# Nanobody design review: a Listeria three Y domain protein

The target is the two component regulator three Y domain-containing protein from Listeria.

Target sequence: MKKRTKKKVEKLTELIQSVEVSLKGDFLQTKCQLSIRESKSNYSFAYYVYKTGKTEAIAKSTYTDQDTHKVKLTEGGEYRVKVFVMQNDNQEVKTRTSLPIRKTQIVDI

Starting nanobody, numbered sequentially rather than by an antibody scheme: EVQLVESGGGLVQAGGSLRLSCAASGFTISVYLMGWYRQAPGKQRVVVASIYSNGSTYYPDSVKGRFTISRDNAKNTVYLQMNSLKPEDTAVYYCAKATISEGSIKYHWGQGTQVTVSS

Predicted starting complex, target first:
């Protein structure tokens, strides 16, 4: 069976292509990449930030129109970001969690 | 505790306008995704407008350019201005707050307000 015509790639392929995280200073930045050809305006994004060793998210956003997110981290440790992507017309939600990223904290006193 | 009360519905001729209001209590509208949804008889409830916490908006193509969502944060109220109304816009219109619960979206709905567009 042919890849393009077999499964209508958009129906069977993960909507969320990647969740990339980075640190700039104390800020954890997240970029969500979708595997779609249509406008991103059909989607809403929410971001939950988790610290390794904690069960509850340390930061939770509401849904936004932004495929990026930024939050200031106050502690060193290992973090991951779970992205919720909602299709606006039918309210279906897909999720994906980033690879971990480690923040080093330097205490002056 | 959370309440959403819609008003402003009614009977209007095609080409006319209506303005819906959604008075919210028990939470602050500006920090959530708020939206207007509609449901025609025998059909599923669908989004017609959304306003994000940052003030950006979303409209499906069926109403884009005709409907405008807005809010007054001081009055904790969301509005829907509906212009160039068509008979196919006839439905019950609901205001909603969208939240995330246990990995899925959850809505708090108002009671709905009927909009009837006659030709």

All structures and effects on binding described here are computed predictions, presumably reasonable but not measured.

## Y to W at position 58 and I to L at position 105

The binder's Y58, in CDR2, rests against target S41 and N88 and hydrogen-bonds to D89. Its I105, in CDR3, lies on target Y63, M86 and V93. Changing them to W and L is predicted to improve binding, and this variant becomes the baseline.

W58 hydrogen-bonds to the backbone of target S41 and covers N88 and D89. L105 keeps the old partners and adds target Q91, while the backbone of binder V31 gains a hydrogen bond to target T62. The broader ring may suit these polar loops, but neither change can be credited alone.

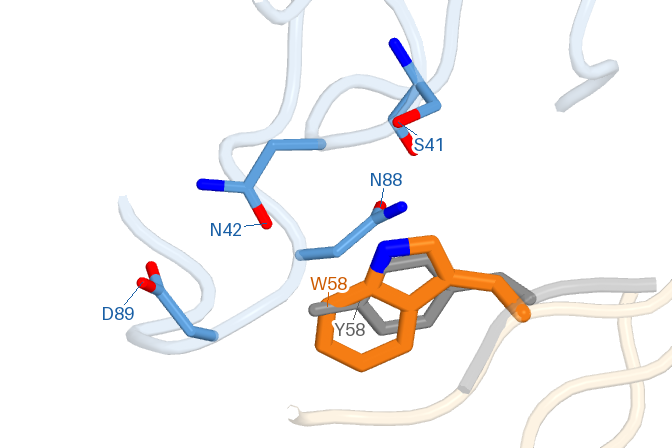
Y to W at position 58, with the old side chain gray, the new one orange, and target S41, N42, N88 and D89 blue. The close-ups each come from a single predicted structure, whose polar contacts are dashed; the text counts only contacts that most of the models share.

## G to A at position 103 and Y to D at position 107

In CDR3, G103 grazes target F84, and Y107 leans on target Q91. Introducing A and D here is expected to leave binding about the same, so the baseline stands.

Neither new residue holds a steady contact, and binder L105 comes away from target Y63, M86 and Q91. This stretch of CDR3 appears able to loosen at little cost.

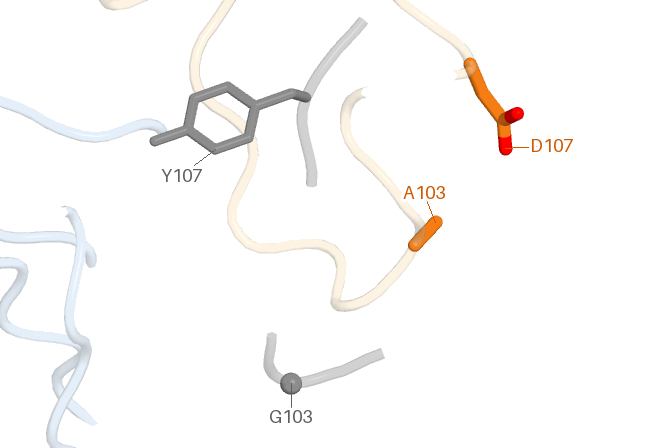
G to A at position 103 and Y to D at position 107, with the old binder laid onto the new pose.

## L to F at position 105

The baseline's L105 touches target Y63, M86, Q91 and V93. With F in its place, the modelled complex is likely looser, and L stays.

F105 keeps all these partners except V93. The rigid ring may fit less comfortably than an aliphatic chain, though the contacts alone do not settle the cause.

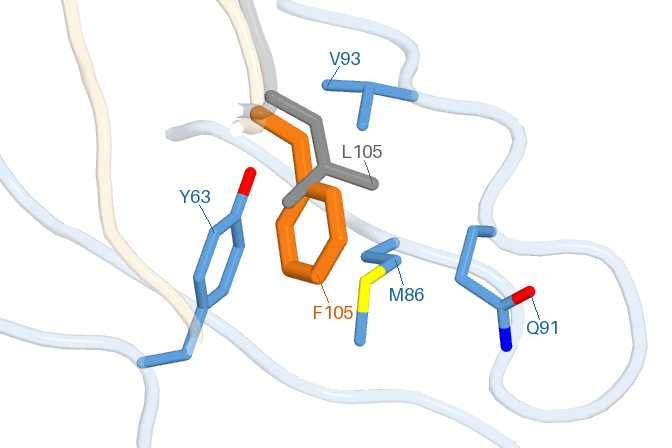
L to F at position 105, beside target Y63, M86, Q91 and V93.

## Y to L at position 107

Binder Y107 sits against target Q91. Changing it to L has no appreciable predicted effect on binding and is not carried forward.

L107 only brushes Q91, suggesting that the ring is dispensable. Binder L105 also loses target V93, so losing that contact is unlikely to explain the F105 result.

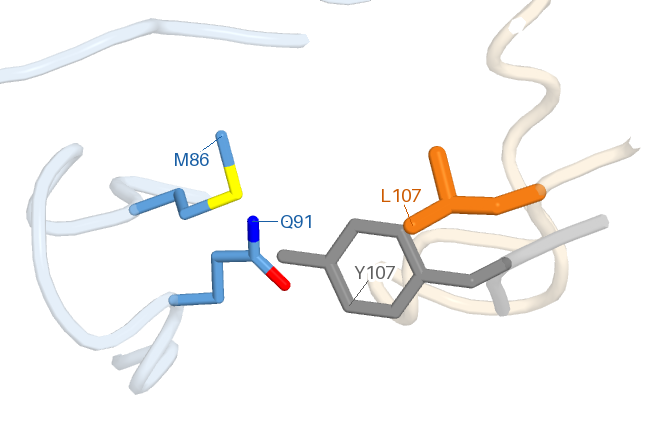
Y to L at position 107, near target M86 and Q91.

## S to Y at position 56

S56, in CDR2, hydrogen-bonds to target D65. Introducing Y is predicted to lower binding sharply, and the baseline keeps S.

Y56 lies against D65 without the hydrogen bond. A carboxylate is well served by a nearby donor, and tyrosine probably carries its hydroxyl too far out to replace that of serine.

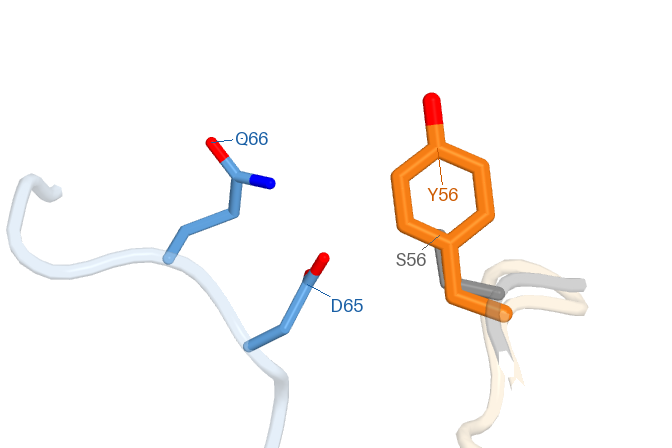
S to Y at position 56, beside target D65 and Q66.

## V to D at position 31 and N to S at position 54

V31, in CDR1, hydrogen-bonds through its backbone to target T62, and N54, in CDR2, hydrogen-bonds to target D65. The computed complex bearing D31 and S54 is likely no tighter or looser than the baseline, and neither change is kept.

Both bonds fade to glancing contacts. Binder Y32 also leaves target T62, and binder Y107 leaves target Q91. These interactions seem secondary, perhaps in part because binder S56 remains available to D65.

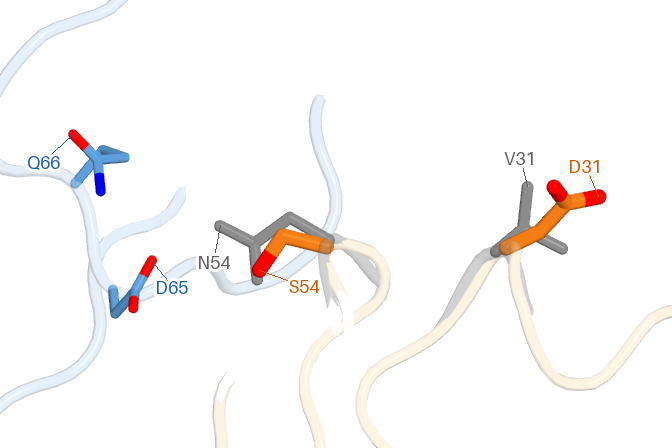
N to S at position 54 and V to D at position 31, with target D65 and Q66.

## Y to S at position 52 and N to K at position 54

Y52, in CDR2, hydrogen-bonds to target S44 and N88 and nestles against S44, T64 and D65. Binder N54 bonds to that same D65. Changing them to S and K greatly weakens predicted binding, so the baseline is unchanged.

The variant has no reliable pose from which to read contacts. Removing the well-connected tyrosine is a plausible cause, but the lysine may contribute.

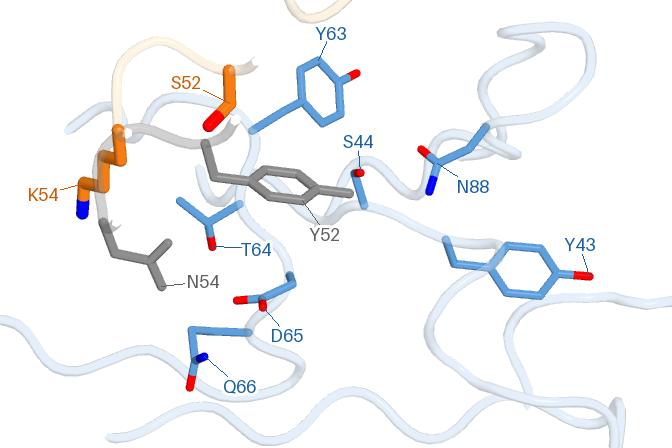
Y to S at position 52 and N to K at position 54, with target residues including S44, T64, D65 and N88.

## Y to I at position 107

Binder Y107 still rests on target Q91. Introducing I is predicted to raise binding, and the new baseline carries W58, L105 and I107.

I107 itself hardly reaches Q91, but the binder's framework residue Y37 now meets it. Since D and L at position 107 bring no evident gain, removing the ring seems insufficient. Isoleucine's branching near the backbone may settle the end of CDR3 in a way that helps Y37 make contact.

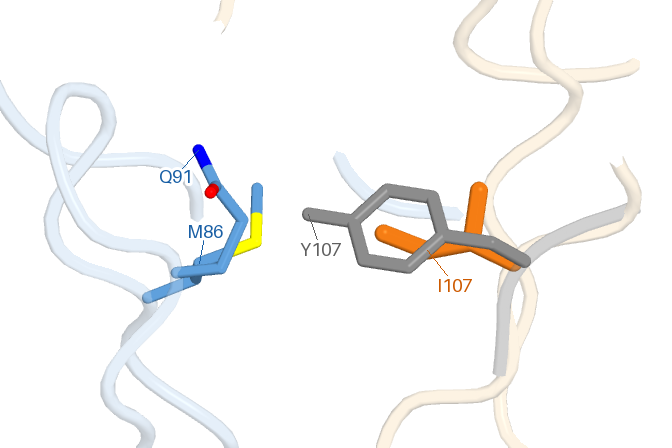
Y to I at position 107, near target M86 and Q91.

## W to Y at position 58 and L to I at position 105

In this baseline, W58 hydrogen-bonds to target N42 and the S41 backbone and covers N88 and D89. Binder L105 touches target Y63, M86 and Q91. With the starting Y and I restored, the modelled complex is likely much looser, so W and L stay.

Y58 bonds to target D89 instead of S41 and N42, while I105 keeps leucine's partners and adds target V93. The contacts hint that position 58 matters more, but the two changes are again made together.

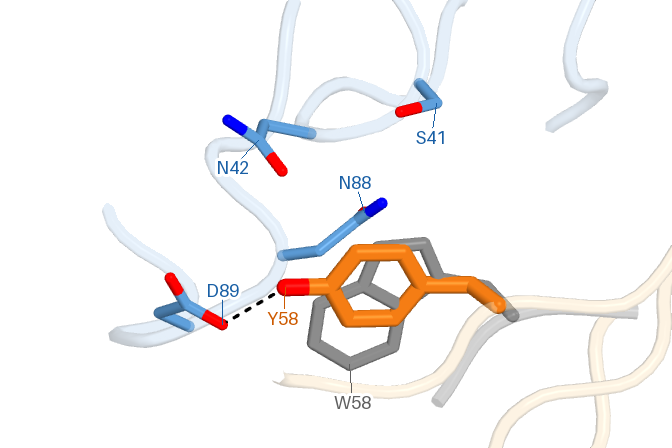
W to Y at position 58, among target S41, N42, N88 and D89.

## Y to F at position 52

Binder Y52 hydrogen-bonds to target S44 and N88 and lies along T64 and D65. Changing it to F severely weakens predicted binding, and Y is retained.

F52 still lies along T64 and D65, but the hydrogen bonds are gone. Only the hydroxyl has been removed, which strongly suggests that its bridge between target S44 and N88 is central to the interface.

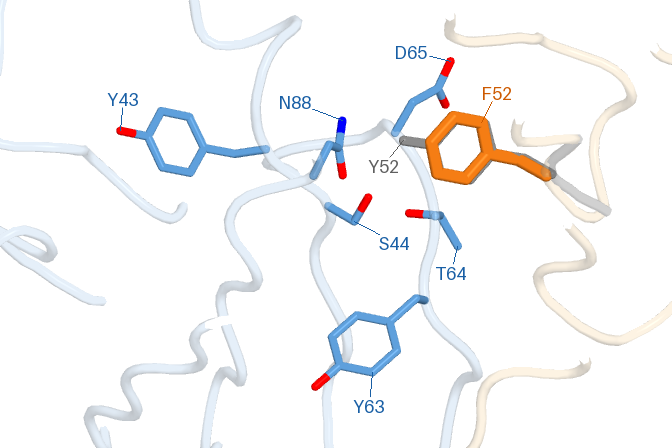
Y to F at position 52, with target residues including S44, T64, D65 and N88.

## Y to L at position 52

This variant alters the same tyrosine that links target S44 and N88. Introducing L is expected to lower binding greatly, and the baseline holds.

L52 touches target Y63, T64 and D65 but offers no side-chain hydrogen bond. Binder L33 gains target M86 and binder S53 bonds to target T62, while W58 loses its bond to target N42. The added contacts apparently cannot make up for the missing hydroxyl bridge.

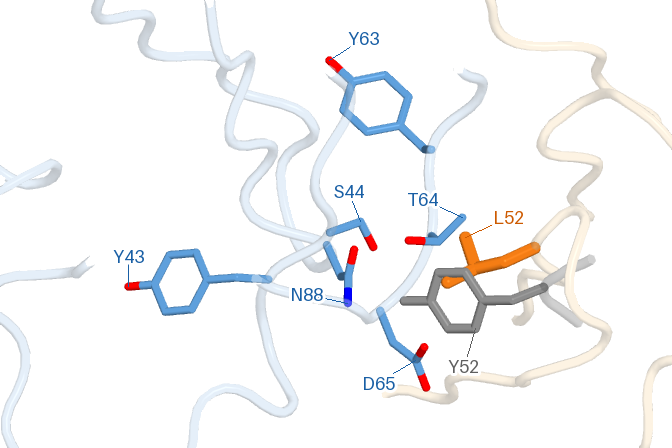
Y to L at position 52, with target residues including S44, Y63, T64, D65 and N88.

## E to F at position 102 and G to L at position 103

In CDR3, E102 has no lasting contact with the target, and G103 skims target F84. The computed complex bearing F102 and L103 is likely about as tight as the baseline, which stays in place.

Neither new side chain engages the target, although binder S104 now meets F84. The added hydrophobic bulk probably has no target surface within reach.

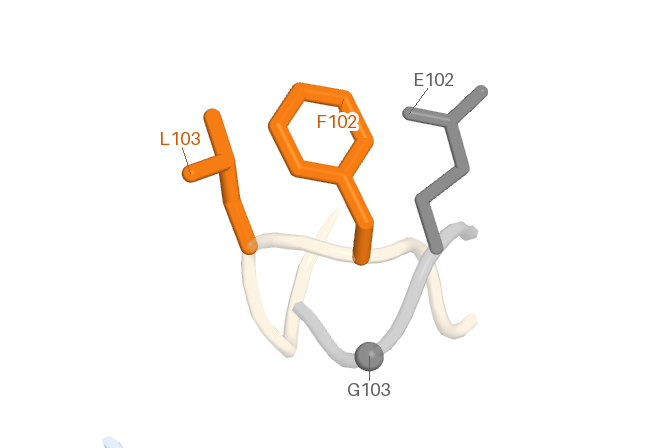
E to F at position 102 and G to L at position 103, with the old binder overlaid on the new pose.

## G to L at position 103

Here binder G103, with its faint contact to target F84, changes alone. L has essentially no effect on predicted binding and is not adopted.

Again L103 finds no steady partner and binder S104 settles on F84. That adjustment therefore does not need F102, and it seems to add little.

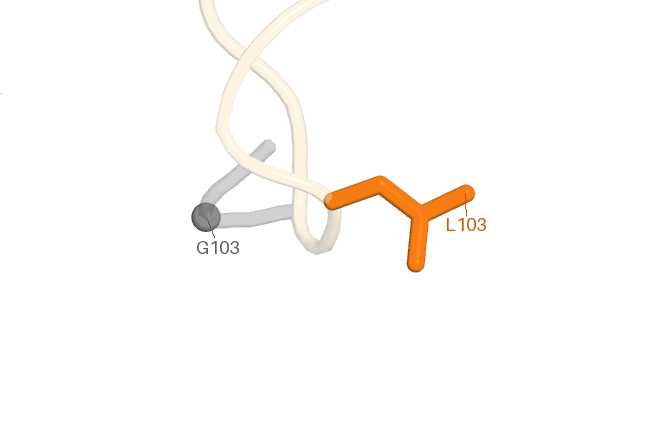
G to L at position 103, with the old binder superimposed on the new pose.

## T to G at position 99 and S to E at position 101

In CDR3, T99 brushes target Y63, and S101 has no regular partner. Introducing G and E is predicted to leave binding intact, and the baseline remains.

G99 is still at the margin of Y63, and E101 makes no lasting contact. Both positions seem tolerant because their side chains contribute little to the interface.

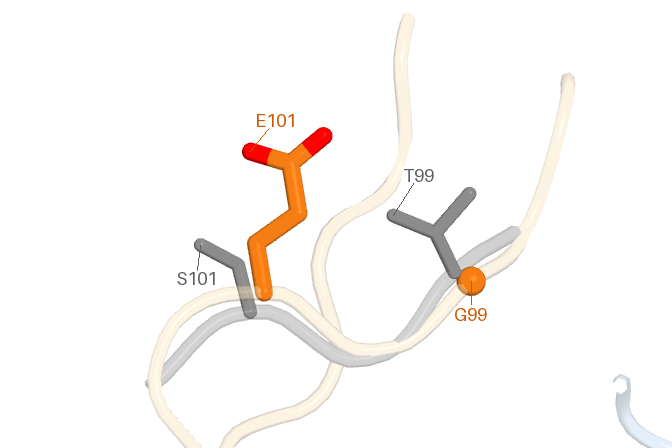
T to G at position 99 and S to E at position 101.

## L to V at position 33

L33, in CDR1, presses against target Y63. With V here, the modelled complex is likely far looser, so L is kept.

V33 still touches Y63, so the contacts do not explain the loss. The shorter side chain may cover the ring less fully or support neighboring binder residues less well.

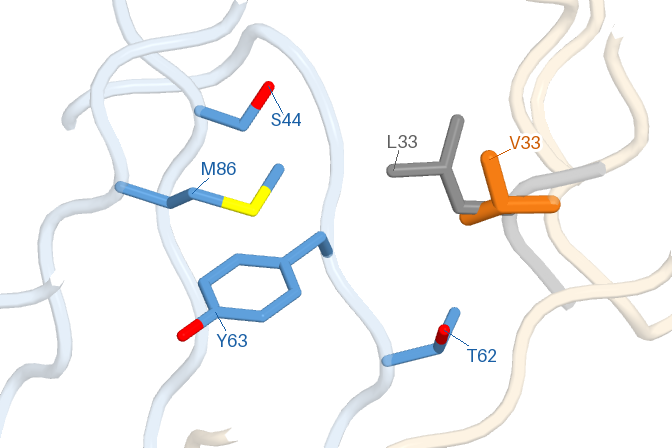
L to V at position 33, near target S44, T62, Y63 and M86.

## A to I at position 98 and G to L at position 103

A98, at the base of CDR3, makes no steady target contact, and G103 lightly touches target F84. Changing them to I and L greatly weakens predicted binding, and neither is carried forward.

The pose shifts and binder W58 loses its bond to target N42. I98 has no steady target partner, while L103 grazes target T95. Because L103 alone is tolerated, I98 is the likely cause, by itself or in combination, perhaps through crowding at the loop's base.

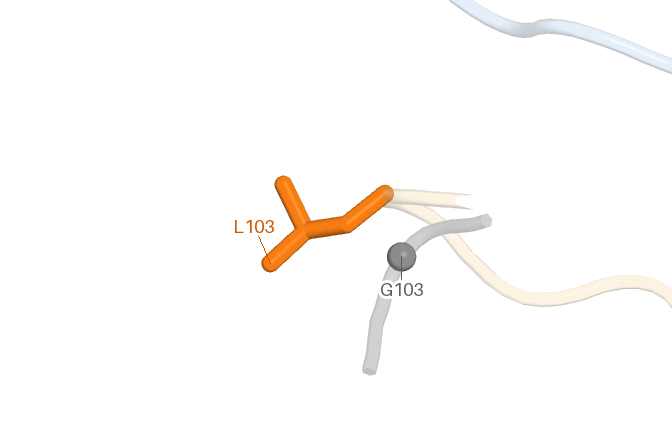
G to L at position 103, with the old binder placed onto this variant's pose.

## The design with W58, L105 and I107

The best design carries Y to W at position 58, I to L at position 105 and Y to I at position 107. It is predicted to bind far better than the starting nanobody, and its interface is modelled with confidence.

Final sequence: EVQLVESGGGLVQAGGSLRLSCAASGFTISVYLMGWYRQAPGKQRVVVASIYSNGSTWYPDSVKGRFTISRDNAKNTVYLQMNSLKPEDTAVYYCAKATISEGSLKIHWGQGTQVTVSS

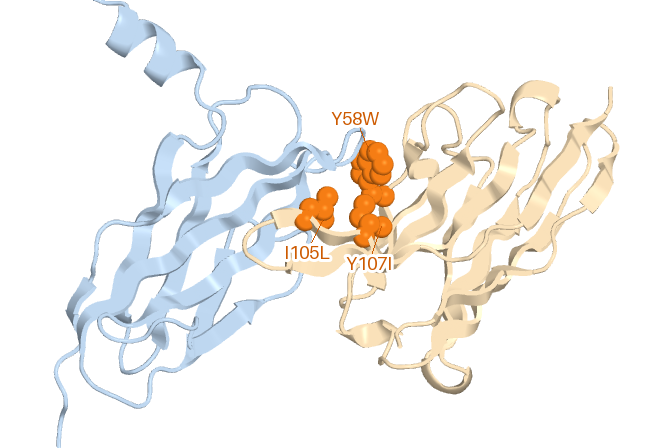
The whole final complex, with the target pale blue, the binder pale orange and the side chains that differ from the start as orange spheres.

## What this target wants from a binder

The predictions favor precisely placed hydrogen bonds from CDR2: tyrosine at position 52 to bridge target S44 and N88, and a small donor such as serine at 56 for target D65. They also favor tryptophan at 58, reaching target S41 and N42, paired with leucine at 105.

Around target Y63, they favor aliphatic packing, with leucine at binder positions 33 and 105. Binder I100 touches target A46, Y48, Y63 and F84 and looks important, though no variant tests it. Isoleucine is preferred at 107, probably for an indirect effect that brings binder Y37 against target Q91.

The changes tried at binder positions 31, 54, 99 and 101 to 103 offer no predicted gain. The predictions argue against removing the hydroxyl at 52, placing an aromatic ring at 56 or 105, shortening L33 and, probably, adding bulk at 98.